# A minibinder against a Ruminococcus DUF5348 protein

The target is a DUF5348 domain-containing protein from Ruminococcus, and the sequence used here may be just one domain of it.

Target sequence: MKNYEYNPDDHKFETLGEFKFYLSCGANVGFKYNGVEYGIEGHENKFEIWIYNERFLAEDITLEQTLDFEFDGVKLRDFITTDDVEIIERIM

The binder is a helical miniprotein of 68 residues.

Starting design: SIPDQIAQLAEFVRKENFTRFFRYAQATLEDATPETFEEIYEGVRAEHTNPRHLSIIDKAFAKLKEQQ

The target's site is mostly helical. D9, D10, G17, E18, K20, F21, Y22, S24 and C25 lie in helices, joined by K12, E14, T15 and M92 in loops and R90 on a strand. The binder faces it with helices 2 and 4.

Every structure and outcome here is computed, and none is measured. Each trial changes the binder, building on the best design so far, and is judged against that design.

## Helices 2 and 4 across the site

Trial 1 is T to R at position 19, and predicted binding is severely impaired. In the starting design this helix 2 threonine rests against target D9 and hydrogen bonds to target D10, Y22 and R90. With arginine, the binder cannot be placed reliably. Probably the long side chain fits poorly in this polar niche, where it also brings positive charge near target R90.

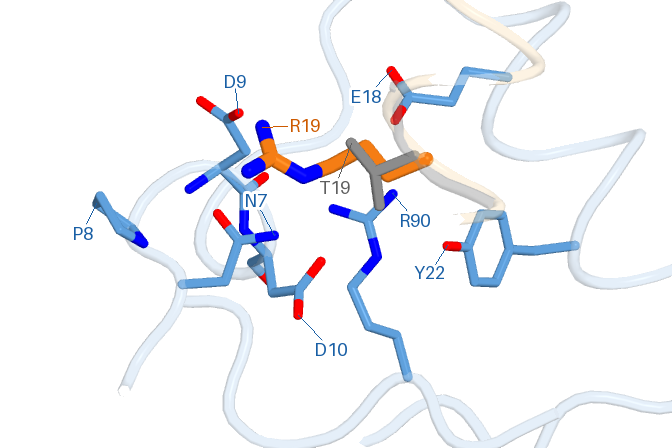
T to R at position 19, overlaid on the earlier pose, with the old side chain gray, the new one orange and target residues, including D9, D10, Y22 and R90, blue. Dashes in these pictures mark polar contacts in a single prediction; the description keeps to bonds found in a majority of the models.

If A to L at position 60 is introduced, as in trial 2, the target is expected to find the binder a far looser partner. The alanine, on helix 4, lies against target F21, and the variant has no dependable docking geometry. I suspect there is room for a methyl beside that ring and little more.

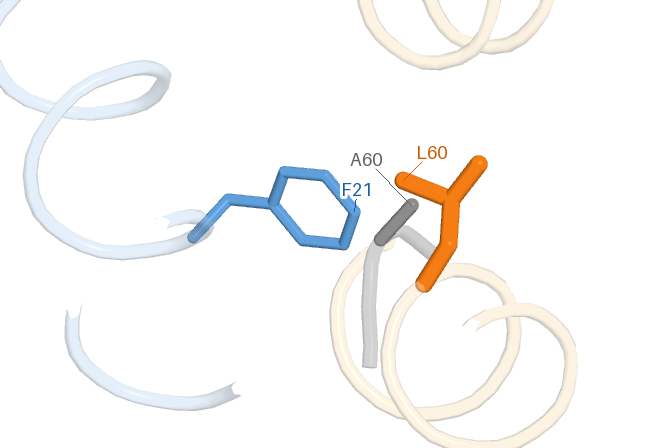
A to L at position 60, beside target F21.

Under K to A at position 59, trial 3, the modelled interface becomes much weaker. This helix 4 lysine leans on target S24 and C25, and without it the binder's placement is uncertain. Lysine offers a stretch of hydrocarbon as well as a charge, and alanine may be too short to cover the same surface.

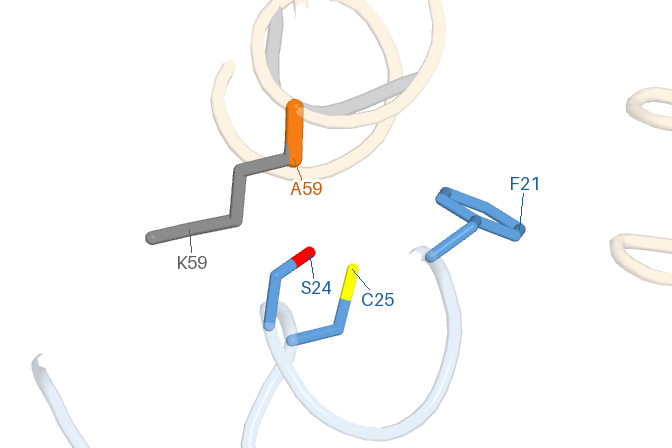
K to A at position 59, overlaid on the earlier pose, with target F21, S24 and C25.

In trial 4, the predicted effect of A to Y at position 60 is strongly detrimental. The alanine's contact with target F21 gives way to an ill-defined complex. An aromatic ring fares badly just as leucine does, which again suggests a shortage of space.

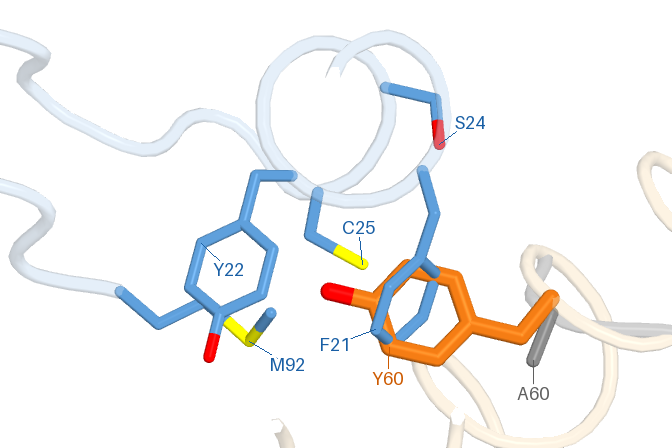
A to Y at position 60, overlaid on the earlier pose, with target F21, Y22, S24, C25 and M92.

Trial 5 combines F to L at position 22 with K to Y at position 63, and computed binding is greatly impaired. Binder F22, on helix 2, covers target G17, E18 and F21, while binder K63, on helix 4, meets target K20 and F21. Neither replacement can be located with confidence. Losing a flat ring over the glycine could be costly, but the substitutions cannot be judged separately.

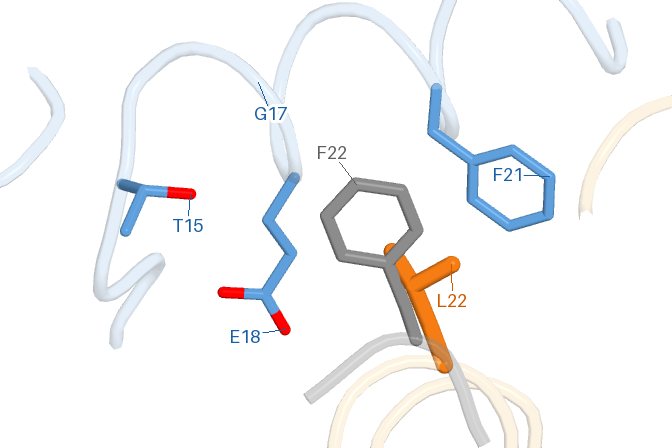
F to L at position 22, with target T15, G17, E18 and F21.

With R to F at position 52, trial 6, the binder is predicted to be a much looser partner. This helix 4 arginine hydrogen bonds to the backbone of M92, the last residue of the target chain. A phenyl ring cannot donate that bond, which may be why no convincing complex emerges. The starting design remains the best so far.

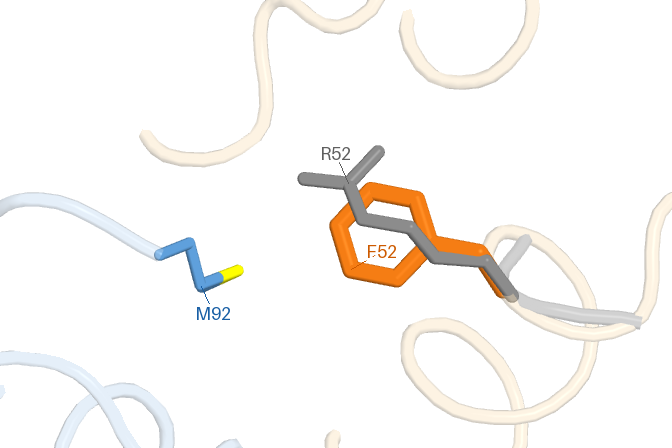
R to F at position 52, overlaid on the earlier pose, beside target M92.

## Helix 2 along the target's acidic patch and loop

Under Q to E at position 26, trial 7, the predicted interface becomes stronger. The helix 2 glutamine hydrogen bonds to target T15. Glutamate keeps that bond and also settles against the threonine. A carboxylate is a good acceptor, so the gain may reflect a snugger polar contact from a side chain of nearly the same shape. E26 is carried forward.

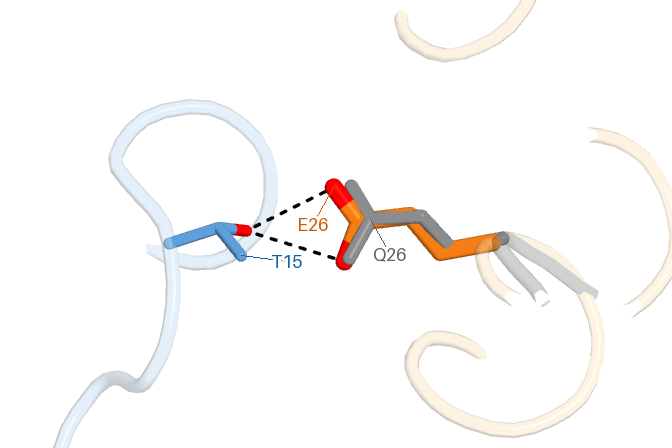
Q to E at position 26, beside target T15.

The computed effect of R to Y at position 23, trial 8, is highly detrimental. This helix 2 arginine lies against target D9, E14 and E18, forms salt bridges with them, and hydrogen bonds to the backbone of target D9 and K12. The variant has no trustworthy bound arrangement. Despite the like charge of target R90 nearby, this acidic patch appears to favor a cation.

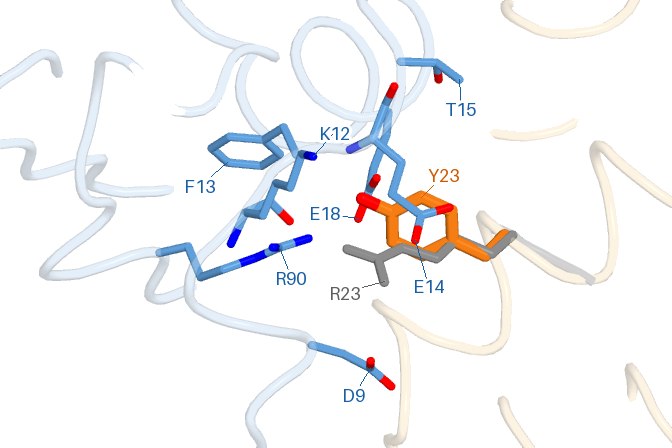
R to Y at position 23, overlaid on the earlier pose, with target residues including D9, K12, E14, E18 and R90.

Trial 9 pairs R to H at position 23 with A to F at position 60, and predicted binding is badly impaired. Where the binder sits becomes unclear. Histidine, short and mostly neutral, is unlikely to keep the salt bridges to target D9, E14 and E18, and phenylalanine adds bulk where alanine meets target F21. Either could be responsible.

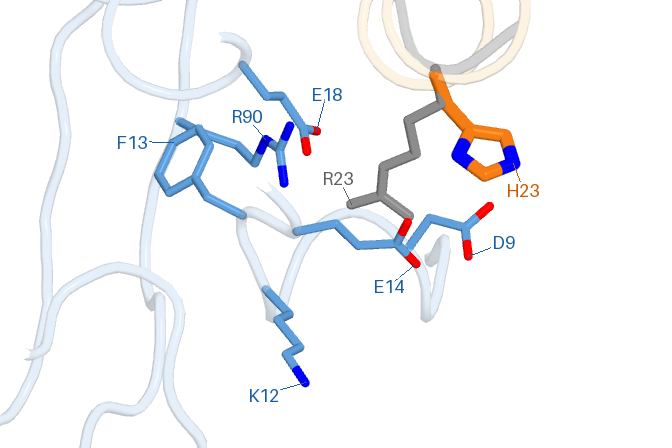
R to H at position 23, overlaid on the earlier pose, with target residues including D9, K12, E14 and E18.

## Around target F21, C25 and M92

Given F to W at position 18 and K to V at position 59, in trial 10, the target is expected to find the binder a tighter partner. On helix 2, binder F18 touches target F21 and M92, whereas the tryptophan here touches only M92. The valine stays against target S24 and C25 but gives up a hydrogen bond that lysine makes to the S24 backbone in the preceding design.

Elsewhere, binder I56 loses contact with target M92, and binder K63 eases off target K20. These losses do not explain the gain, and this trial cannot assign it to either substitution. W18 and V59 both go forward with E26.

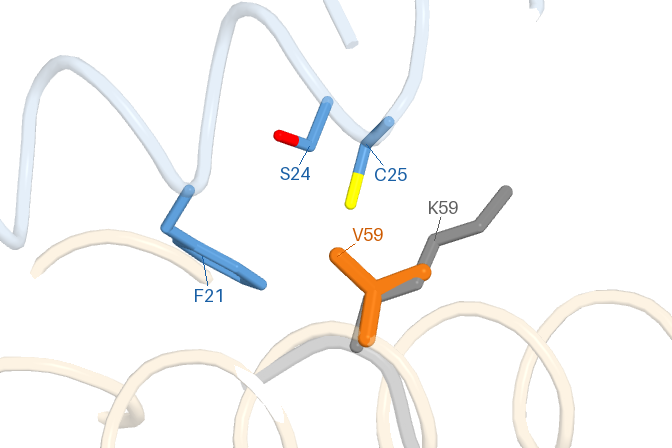
K to V at position 59, with target F21, S24 and C25.

Under F to M at position 22, trial 11, the computed interface becomes far weaker. The ring's contacts with target G17, E18 and F21 give way to an uncertain placement. Methionine is hydrophobic too, so I infer that shape matters: glycine leaves an open patch on a helix, which a rigid ring can cover well.

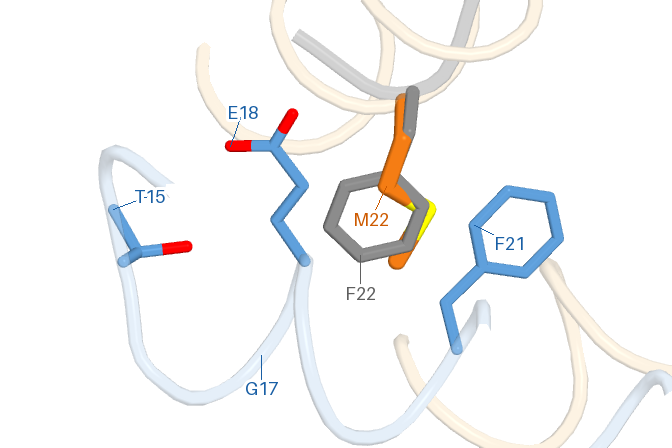
F to M at position 22, with target T15, G17, E18 and F21.

In trial 12, A to E at position 60 has a sharply detrimental effect on predicted binding. No reliable complex results. Glutamate would put both bulk and charge where the methyl meets target F21. Since the uncharged replacements also do poorly, size is the simplest common explanation.

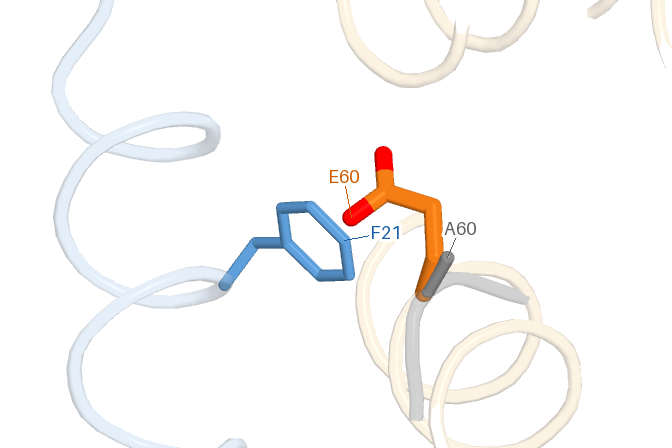
A to E at position 60, overlaid on the earlier pose, beside target F21.

## Helix 1 and the contact face of helix 2

Trial 13 is E to D at position 11, and predicted binding is essentially preserved. Neither side chain makes a lasting contact with the target from this spot on helix 1, and the charge is the same, so little change makes sense. The best design so far keeps E11.

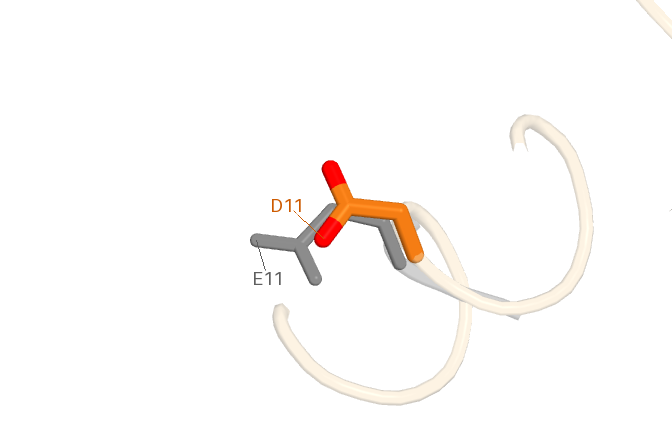
E to D at position 11, with no target residue near enough to be drawn.

With R to L at position 20, trial 14, the binder is modelled as a far looser partner. The arginine reaches from helix 2 to form a salt bridge with target D9, and the leucine variant cannot be docked convincingly. The likely cost is that charge pairing, which a hydrocarbon cannot supply.

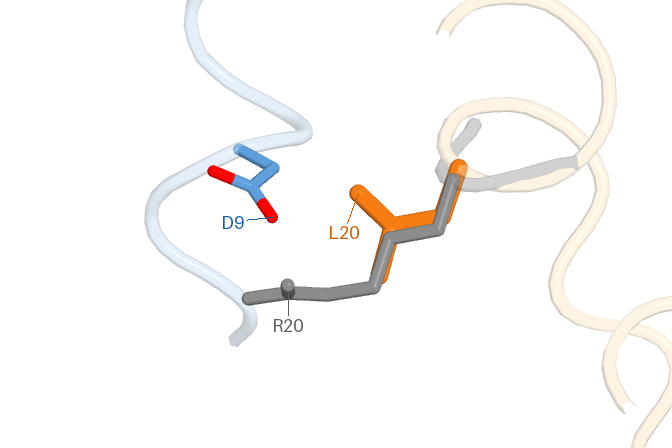
R to L at position 20, overlaid on the earlier pose, beside target D9.

Under F to S at position 22, trial 15, the interface is predicted to become much weaker. The bound geometry is again unresolved. Small, polar serine would leave target G17, E18 and F21 largely uncovered, consistent with a need for the broad ring.

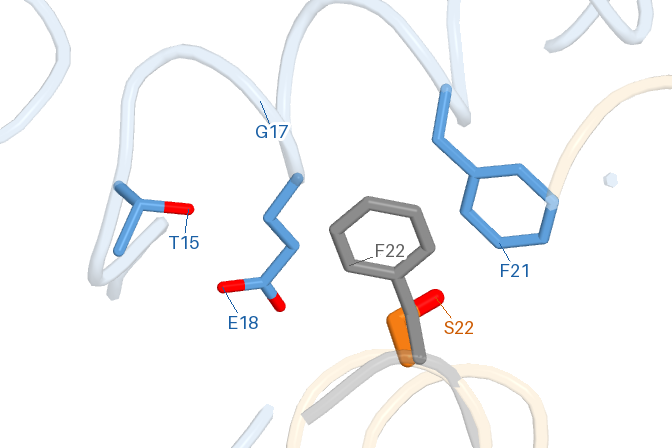
F to S at position 22, overlaid on the earlier pose, with target T15, G17, E18 and F21.

The modelled effect of R to N at position 23, trial 16, is severely detrimental. The variant finds no well-defined seat on the target. Asparagine can donate hydrogen bonds but, like tyrosine and histidine, presumably lacks the combination of reach and charge that engages target D9, E14 and E18 together.

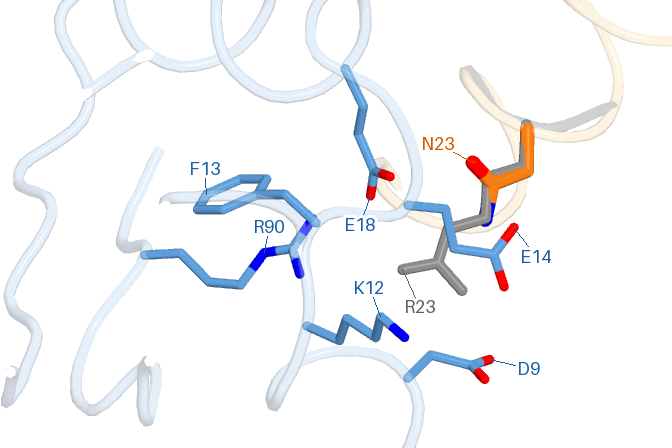
R to N at position 23, overlaid on the earlier pose, with target residues including D9, K12, E14 and E18.

## Helix 4 along the target helix

Trial 17 combines T to V at position 28 with V to K at position 59, and predicted binding is heavily impaired. Position 28, on helix 2, has no persistent target contact with either residue. The restored lysine touches target C25 but loses valine's contact with S24, while binder K63 comes to rest on target K20 and F21. The result fits a preference for valine at 59, although V28 could instead be affecting the binder's own fold.

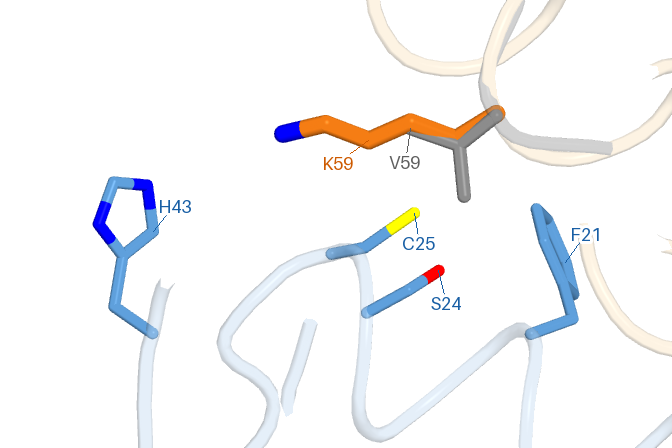
V to K at position 59, with target F21, S24, C25 and H43.

If Q to S at position 67 is introduced, as in trial 18, the target is expected to find the binder a looser partner. The glutamine, near the end of helix 4, only grazes target G17, and serine makes no sustained contact. So marginal a contact does not readily explain the drop. Binder Q67 stays.

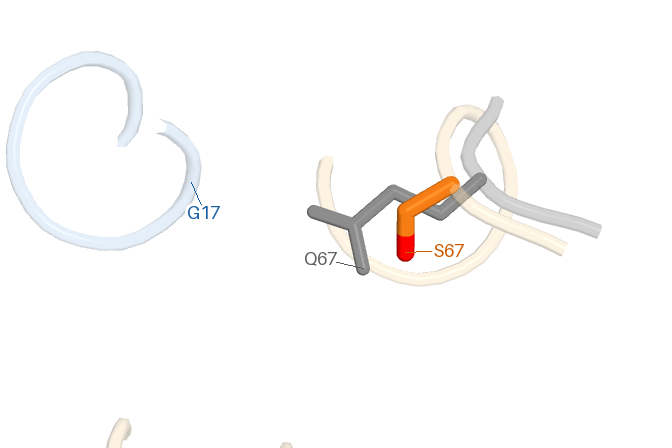
Q to S at position 67, near target G17.

Under K to V at position 63, trial 19, the predicted interface becomes stronger. In the best design so far, the lysine merely brushes target K20, F21, S24 and L63, whereas valine sits against target G17 and K20. A compact nonpolar group probably fits better here, and removing a positive charge beside target K20 may help too. V63 is kept.

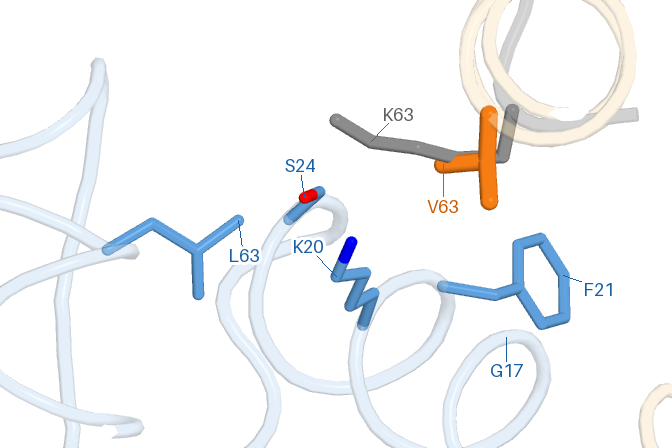
K to V at position 63, with target G17, K20, F21, S24 and L63.

## The whole interface

The best design overall comes from trial 19 and differs from the start by W18, E26, V59 and V63. It ranks far above the start in predicted binding, and its interface is modelled with confidence. In this complex, binder W18 touches target F21 as well as M92.

Final design: SIPDQIAQLAEFVRKENWTRFFRYAEATLEDATPETFEEIYEGVRAEHTNPRHLSIIDVAFAVLKEQQ

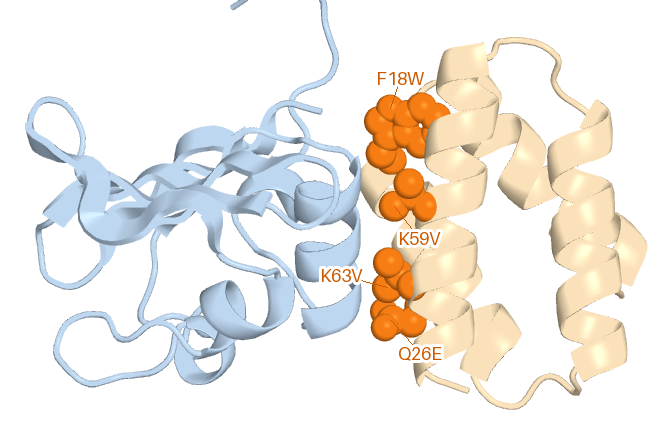
The final complex, with the target pale blue, the binder pale orange and the side chains that differ from the start as orange spheres.

The predictions favor a binder that surrounds target F21 with nonpolar side chains, here binder W18, F21, F22, I56 and A60. Position 22 does best with phenylalanine's flat ring and position 60 with alanine's small methyl, while positions 21 and 56 are untested. Along helix 4 they favor valine at 63 and probably at 59, although V59 is only ever tested together with another substitution, as is W18.

On the polar side, they favor binder arginines at 20 and 23 facing the acidic patch, a compact hydrogen-bonding threonine at 19, glutamate at 26 for target T15, and arginine at 52 for the backbone of target M92. They argue against enlarging position 60, trimming 59 to alanine, giving up the ring at 22, putting arginine at 19, shortening 67 to serine, or trading the interface arginines for neutral side chains.